Client: How does a binder grip a surface where hydrophobic side chains lie among histidines, threonines and exposed backbone? Covering the greasy parts also takes water away from polar groups, which then need new partners. My target is a stress-response A/B barrel domain-containing protein from Actinomycetes, and my binder is a nanobody.

Target sequence: MYLVHLTLAPSGDAHPPAEIKQALHDAAPDVVDHVTVHTQTRPHLVVSLFLRAASLDEAEAAAKRIWQHATTRCSPLAAWSLRRAEVPLHPYDME

Starting nanobody: QVQLQESGGGLVQPGGSLRLSCAASGYTSSDAIDNWVRQAPGEGREWVSGIVYGDGSTYYADSVKGRFTIARDNVKNTLYLLMDSLKSDDTAVYYCARHGNDPDGDSLYLYWGQGTQVTVSS

The two are predicted to dock like this:
């Protein structure tokens, strides 16, 4: 089990999609145990995933694949680009 | 402004128990996740456990599952890590870390404490 942050940048004036939590669960329901969408982030959106994986590197790679799969199945997510998928082990700076 | 201060570390024998505390000052939101992260001597940091504020869900790294318990006292704004069946591999500095939706900041931060030393030695 790992906690992974997805840092997402909006395209233009995109609004946070209401579907994002469910779309991430649906993209890998046997791997994703929990999704939290962090509110009040600017200009990025941060999503926390609790993932089943055997290692840190596998968890980060899986998070990238899960995001990509979710964007192909849920079109509102395509307005958001993945900047980072990281297990948060150090002080976090959103640039 | 969020400040975190860990306490409760110390020297303990294998099979022993400790309770770590993390006193927090600052705000709390329904989106917050509180975490324990550890760093063994000469190693990288390892995520240990997390608790989700909104529904109280708890999650554990495989290396500690069944031995450690994360808990939160919302009245005291204090995070706990109850450690049972301690092993030498659990020797590390333990950090608490909080996801902060800082109303004064423009972004999400992971706020960190200073750490508390846990040494499991026979």
């Amino acid at each position: 089990m790992y906690l992974v942050h997805l840092t997402l940048a909006p395209s233009g004036d995109a609004h946070p999609p209401a579907e994002i939590k469910q779309a991430l669960h649906d993209a890998a329901p046997d791997v994703v145990d929990h999704v939290t969408v962090h509110t009040q982030t600017r200009p990025h959106l941060v999503v926390s995933l609790f993932l089943r994986a055997a290692s840190l590197d596998e968890a980060e790679a899986a998070a990238k694949r899960i995001w990509q799969h979710a964007t192909t199945r849920c079109s509102p997510l395509a307005a958001w680009s993945l900047r980072r998928a990281e297990v948060p082990l150090h002080p976090y700076d959103m640039e | 402004q969020v400040q975190l201060q860990e306490s409760g570390g110390g020297l303990v024998q294998p099979g022993g128990s400790l309770r770590l505390s993390c006193a927090a000052s600052g705000y709390t939101s329904s989106d917050a996740i509180d975490n324990w992260v550890r760093q063994a001597p000469g190693e990288g940091r390892e995520w240990v456990s997390g608790i989700v504020y909104g529904d109280g869900s708890t999650y554990y790294a495989d290396s500690v599952k069944g031995r450690f318990t994360i808990a939160r006292d919302n009245v005291k704004n204090t995070l706990y890590l109850l450690m049972d069946s301690l092993k030498s591999d659990d020797t590390a500095v333990y950090y608490c870390a909080r996801h902060g939706n800082d109303p004064d900041g423009d972004s999400l931060y992971l706020y960190w404490g200073q750490g508390t030393q846990v040494t499991v030695s026979s």

Consultant: It has to match shape and hydrogen bonding together. All the structures and binding effects here come from computed models of the complex, not from measurements. Residues are numbered sequentially along each chain, without an antibody numbering scheme.

At the start, the binder's CDR1 meets the target around H38, CDR2 lies against target H34 and F50, and CDR3 reaches target H5 and the loop from Q40 to R42. The framework also takes part: binder W47 covers the target's N-terminus, while binder R45 and W112 meet target L89.

Client: What does G105Y do in CDR3?

Consultant: Predicted affinity increases, and this variant becomes the reference, the best design so far and the one that subsequent changes build on. Neither glycine nor tyrosine keeps a steady contact with the target, so the contacts don't explain the gain. Replacing glycine might restrict the loop's motion.

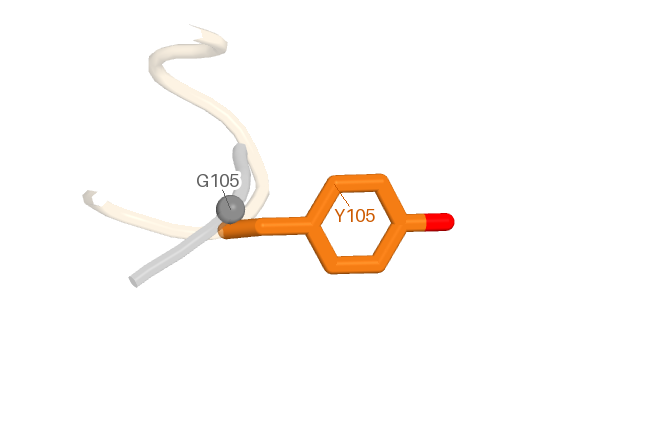
G105Y, with the old residue gray and the new orange; target residues, blue in other close-ups, are too distant to appear. Only one of the repeated predictions is pictured each time, with dashes for its possible hydrogen bonds; the text counts only contacts that most of the models share.

Client: And V52I, in CDR2?

Consultant: It is predicted to impair binding. Isoleucine rests against target H34 and F50 just as valine does, while binder I33 loses touch with target T36. The extra carbon finds no new partner and may disturb the packing nearby.

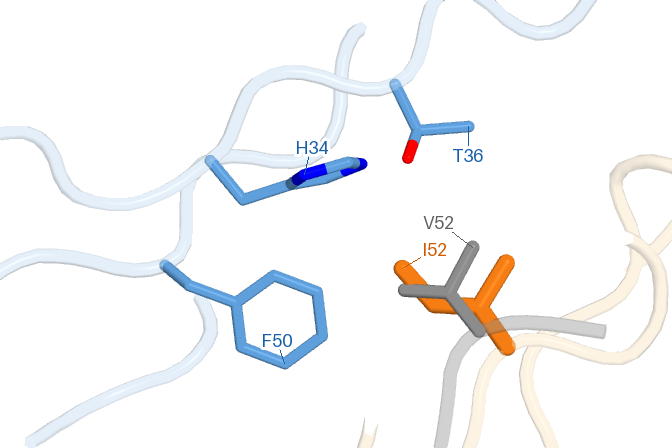
V52I beside target H34, T36 and F50.

Client: What about Y27W+N101D?

Consultant: Predicted affinity decreases. Binder Y27 only grazes target Q40, and tryptophan has no lasting contact. Binder D101 keeps the contact with target Q40, adds H38, and hydrogen-bonds to the backbone of T39 and Q40. However, binder I33 comes away from target T36 and H38. New hydrogen bonds need not mean a net gain, though neither change can be blamed alone.

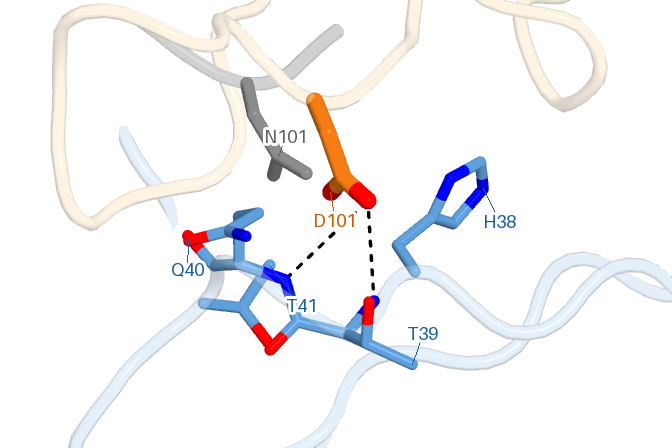
N101D with target H38, T39, Q40 and T41.

Client: How does S107P fare?

Consultant: This change is predicted to impair binding. Serine brushes the target loop around T41, whereas proline settles against target T41, H44 and V46. Meanwhile, binder D106 loses its backbone pairing with target R42, and binder D62 its hydrogen bond to target M1. The added packing apparently fails to repay those losses.

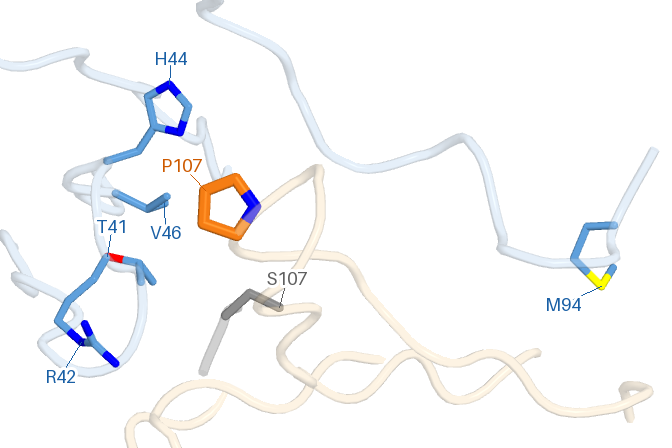
S107P among target T41, R42, H44, V46 and M94.

Client: What happens with D31Y in CDR1?

Consultant: Predicted affinity decreases sharply. Binder D31 has a backbone hydrogen bond to target H38, but tyrosine makes no stable contact, and the bond from binder D62 to target M1 also goes. The bulky ring may be unable to sit where aspartate does.

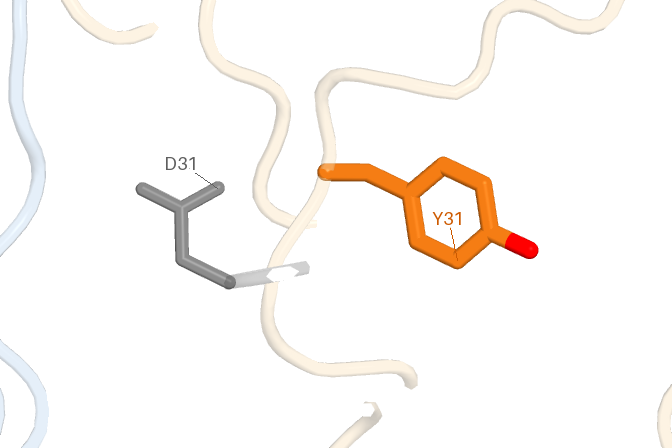
D31Y, with the old binder laid onto the new pose and no target residue near enough to draw.

Client: And I33T+Y59D together?

Consultant: They are predicted to impair binding severely. In the reference, binder I33 lies against target T36, H38 and F50, while binder Y59 covers target M1, D33, H34 and F50 and hydrogen-bonds to H34. The variant cannot be placed on the target with confidence, so its contacts are unknown. Losing hydrophobic cover over target F50 is one plausible cause.

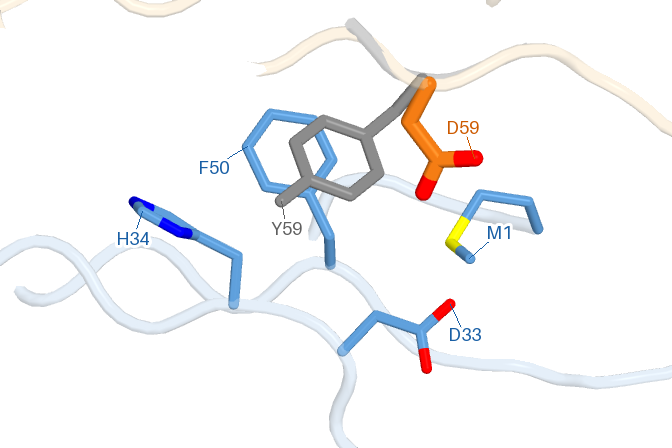
Y59D, laid onto the earlier design's pose, with target M1, D33, H34 and F50.

Client: What does N101S+L110Y do?

Consultant: Predicted affinity increases, and both changes join G105Y in the reference. Serine keeps asparagine's contact with target Q40. Tyrosine, like leucine, rests on target P88, and although it gives up target Y92, it adds a hydrogen bond to the P88 backbone. Binder S107 now pairs backbones with target Q40, and binder D31 gains contacts with target H38, while binder I33 and V52 lose some packing. Better polar pairing may explain the gain, but the credit belongs to the pair.

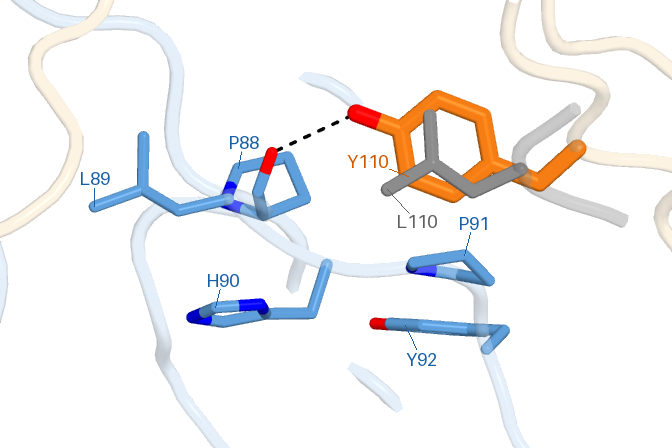
L110Y alongside target P88, L89, H90, P91 and Y92.

Client: How about Y59N on that reference?

Consultant: There is a large decrease in predicted affinity. Asparagine still touches target M1 and F50 but no longer reaches H34, and a new hydrogen bond from binder S101 to the target Q40 backbone does not compensate. This single change suggests that the patch needs a broad ring to span it.

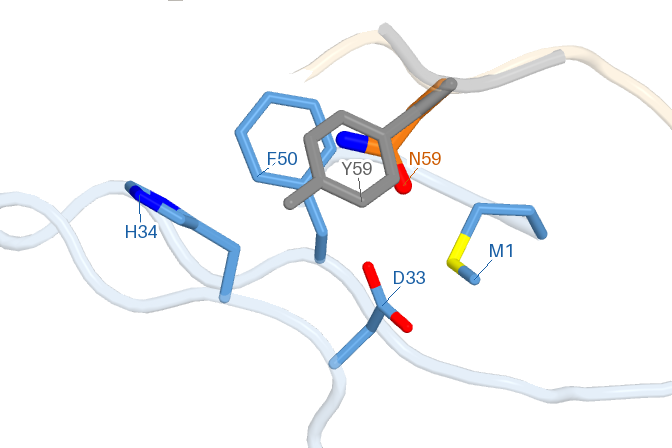
Y59N facing target M1, D33, H34 and F50.

Client: And L108F?

Consultant: Predicted affinity is essentially unchanged, so leucine stays. Phenylalanine keeps leucine's contacts with target H38, T41, V46 and Y92 and adds H5. There seems to be room for a ring here, but no clear reward.

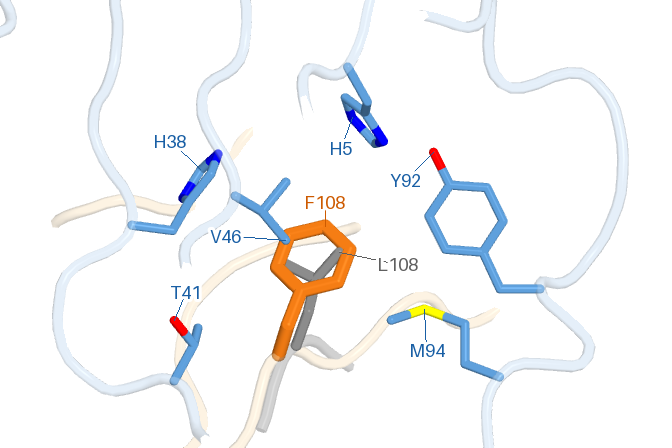
L108F surrounded by target H5, H38, T41, V46, Y92 and M94.

Client: What does S107P do in the present reference?

Consultant: Here it is predicted to impair binding greatly. Serine's backbone hydrogen bond with target Q40 disappears, and proline holds no steady contact. Binder H99 loses its bond to target H5, and binder L108 leaves target T41, despite some new CDR1 contacts. Proline has no amide hydrogen and constrains the chain, which may be why backbone pairing suffers in both settings.

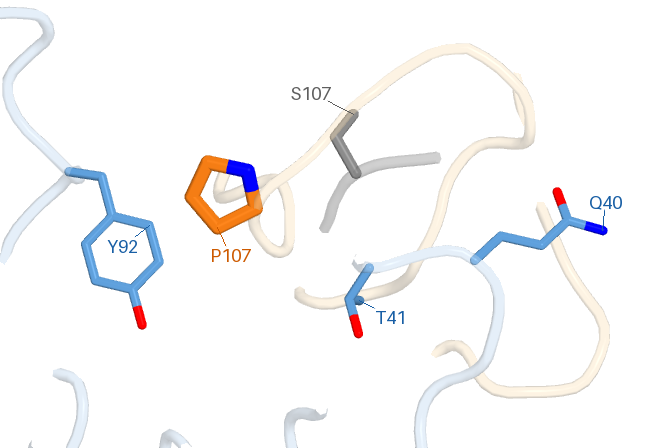
S107P near target Q40, T41 and Y92.

Client: What about D106G+Y109R?

Consultant: Predicted affinity decreases. Glycine preserves the backbone pairing with target R42 but gives up aspartate's salt bridge and packing there. Arginine merely skims target D93, where tyrosine has no regular partner. The hydrogen bonds from binder H99 to target H5 and binder S107 to target Q40 also go. The missing charge pair probably contributes, though this variant does not isolate it.

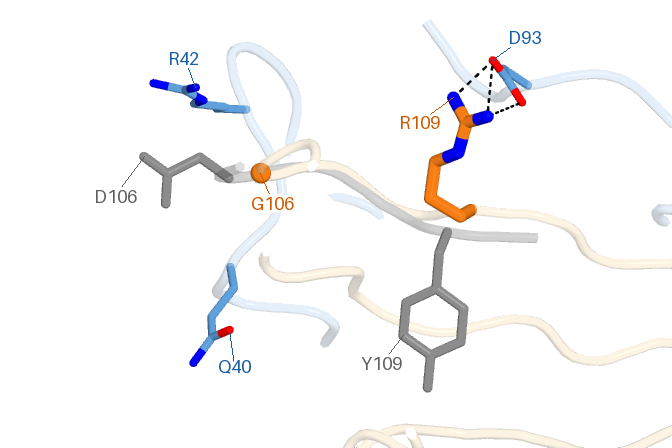
D106G+Y109R with target Q40, R42 and D93.

Client: And G100Q?

Consultant: It is predicted to impair binding. Glycine's faint contact with target H38 vanishes, and glutamine finds no replacement. Binder H99 picks up target P88, but binder L108 loses target T41, suggesting that a side chain here nudges CDR3 out of place.

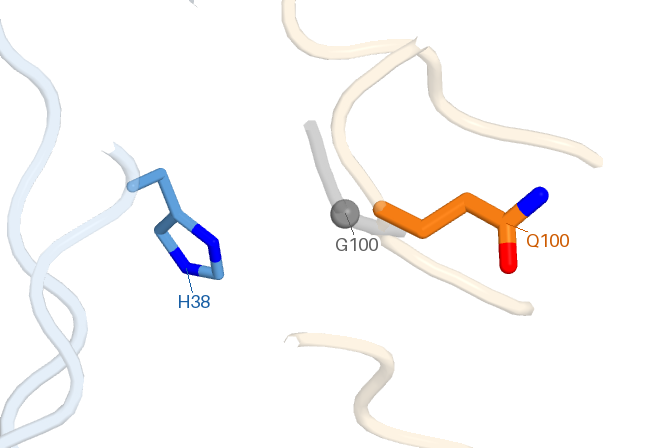
G100Q next to target H38.

Client: Returning to CDR1, how does D31S fare?

Consultant: Predicted affinity decreases steeply. Aspartate touches and hydrogen-bonds to target H38, while serine does neither, and binder S107 loses its pairing with target Q40. Since both small serine and large tyrosine fare poorly, aspartate's particular shape or charge probably matters more than size alone.

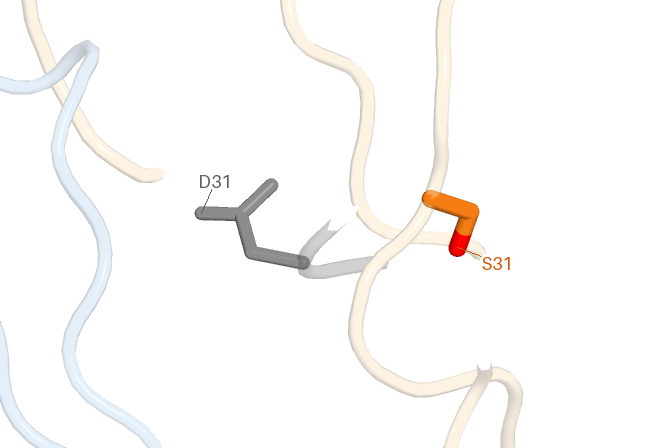
D31S, with the old binder superimposed on the new pose and no target residue within drawing range.

Client: What comes of H99D+G100Q?

Consultant: The pair is predicted to impair binding. Aspartate retains histidine's packing and hydrogen bond with target H5 and adds a bond to target S48, while binder position 100 still just grazes target H38. G100Q is already unfavorable alone, so the effect of H99D remains unclear.

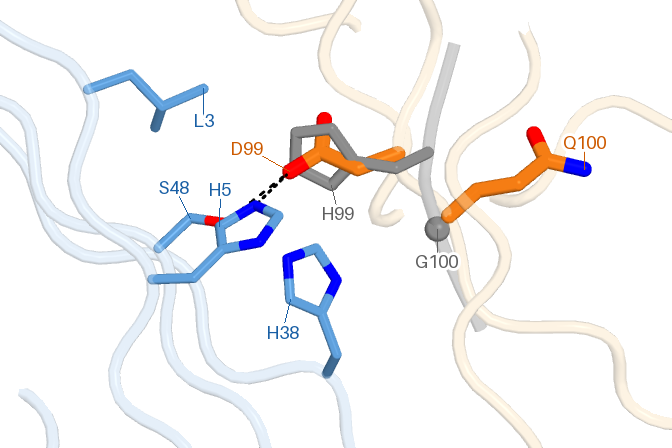
H99D+G100Q with target L3, H5, H38 and S48.

Client: And L108V?

Consultant: Predicted affinity decreases. Valine holds on to target H38 and V46 but falls short of T41 and Y92. Taken with the tolerated phenylalanine, this suggests that the position needs at least leucine's reach.

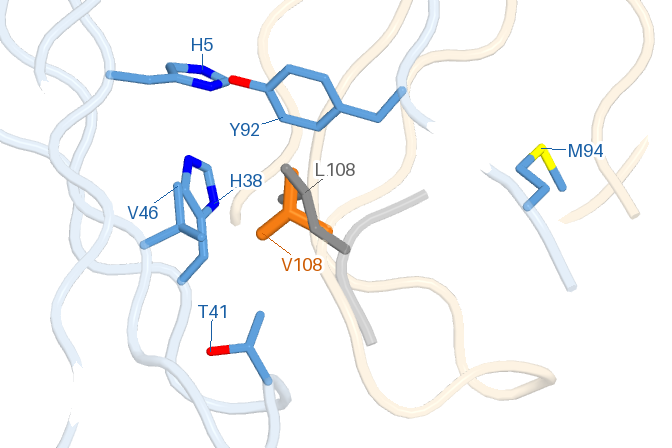
L108V amid target H5, H38, T41, V46, Y92 and M94.

Client: What does Y110W do?

Consultant: Predicted binding stays about level, and the reference keeps tyrosine. Tryptophan still lies on target P88, adds P91, and hydrogen-bonds to the backbone of target H90 instead of P88. Either aromatic side chain seems able to cover proline while offering a donor to the backbone.

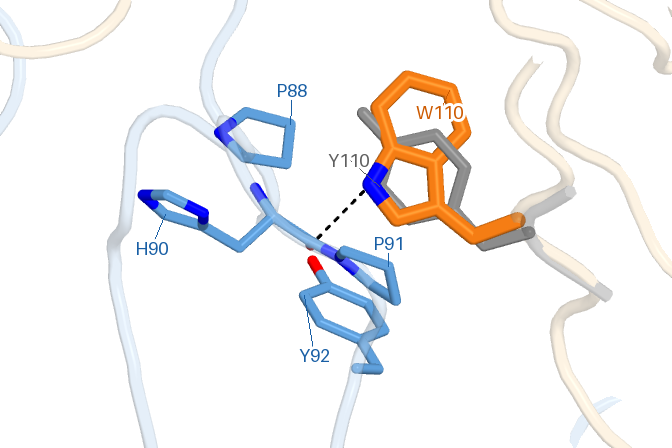
Y110W against target P88, H90, P91 and Y92.

Client: How about S101E+D102R?

Consultant: A large decrease in predicted affinity follows, and the binder shifts on the target. Glutamate keeps serine's contact with target Q40, while arginine loses aspartate's light touch there. New contacts appear, including a salt bridge from binder D106 to target R84, but binder R45 loses its bond to target L89 and binder W47 leaves target Y2 and L3. The shift may cost more at the framework than it gains elsewhere.

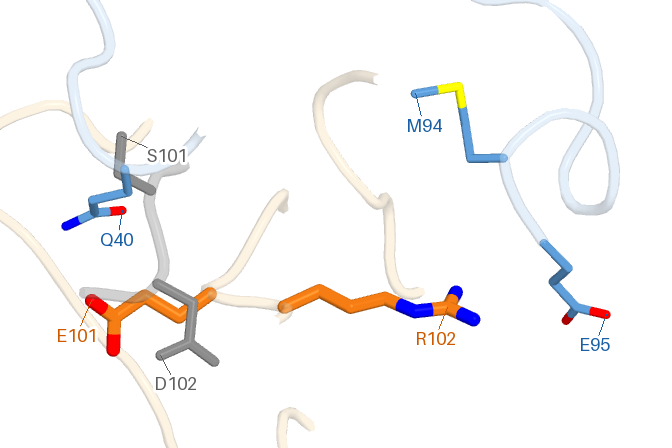
S101E+D102R, with the old binder laid onto the new pose, near target Q40, M94 and E95.

Client: And D55L+Y59P in CDR2?

Consultant: They are predicted to impair binding drastically. In the reference, binder D55 brushes target H34, and binder Y59 spans target M1, H34 and F50. No reliable arrangement emerges for the variant. That fits the other replacements of Y59, though proline's backbone constraint or D55L could also contribute.

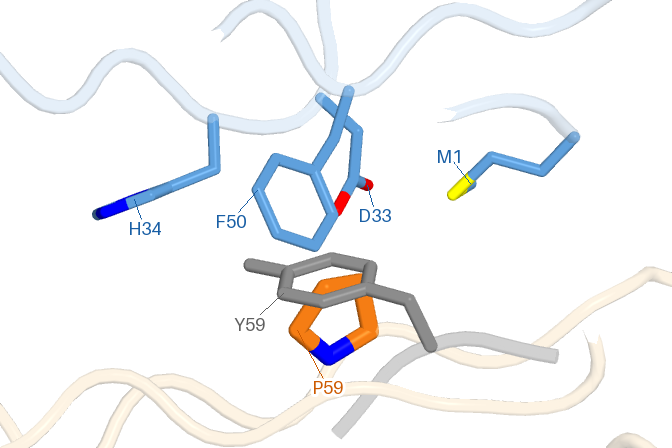
Y59P with target M1, D33, H34 and F50.

Client: What happens with S101T+Y110I?

Consultant: Predicted affinity decreases greatly. Threonine still meets target Q40 and isoleucine still meets target P88, but tyrosine's hydrogen bond to the backbone is gone. Despite gains elsewhere, binder R45 separates from target L89, and binder W47 from target Y2. Losing the aromatic donor may loosen this side of the interface, although threonine's share is unknown.

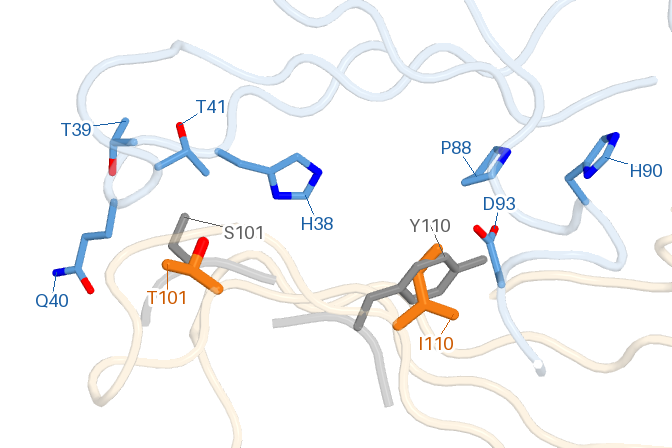
S101T+Y110I with target residues including H38, Q40, P88 and H90.

Client: Which design comes out best overall?

Consultant: The one carrying N101S+G105Y+L110Y. Its predicted affinity is far above that of the starting nanobody, and its interface is modelled with confidence.

Final sequence: QVQLQESGGGLVQPGGSLRLSCAASGYTSSDAIDNWVRQAPGEGREWVSGIVYGDGSTYYADSVKGRFTIARDNVKNTLYLLMDSLKSDDTAVYYCARHGSDPDYDSLYYYWGQGTQVTVSS

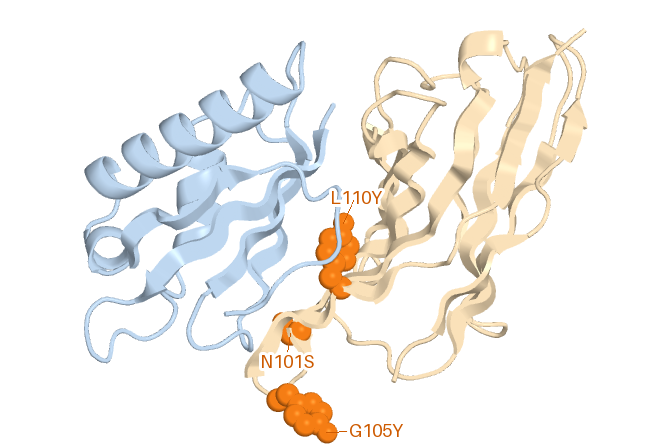
The final complex, with the target pale blue, the binder pale orange, and the side chains of N101S+G105Y+L110Y as orange spheres.

Client: So what does this target want from a binder?

Consultant: The predictions favor broad hydrophobic cover with well-placed polar partners. For cover, that means tyrosine at binder position 59 across target M1, H34 and F50, leucine or phenylalanine at binder 108, and tyrosine or tryptophan at binder 110, where the ring meets target P88 and bonds to nearby backbone. Binder I33 and framework R45, W47 and W112 also carry the interface, though none is varied alone.

On the polar side, the favored design pairs binder D31 with target H38, binder H99 with target H5, binder D106 with target R42, and the backbone of binder S107 with target Q40. Within the binder, the predictions also prefer valine to isoleucine at 52, glycine to glutamine at 100, and tyrosine to glycine at 105, while serine at 101 is supported only together with Y110.

They argue against removing the ring at 59, replacing the aspartate at 31, shortening 108 or putting proline at 107. Above all, they favor judging a change across the whole interface, since a new contact often comes at the expense of an existing one.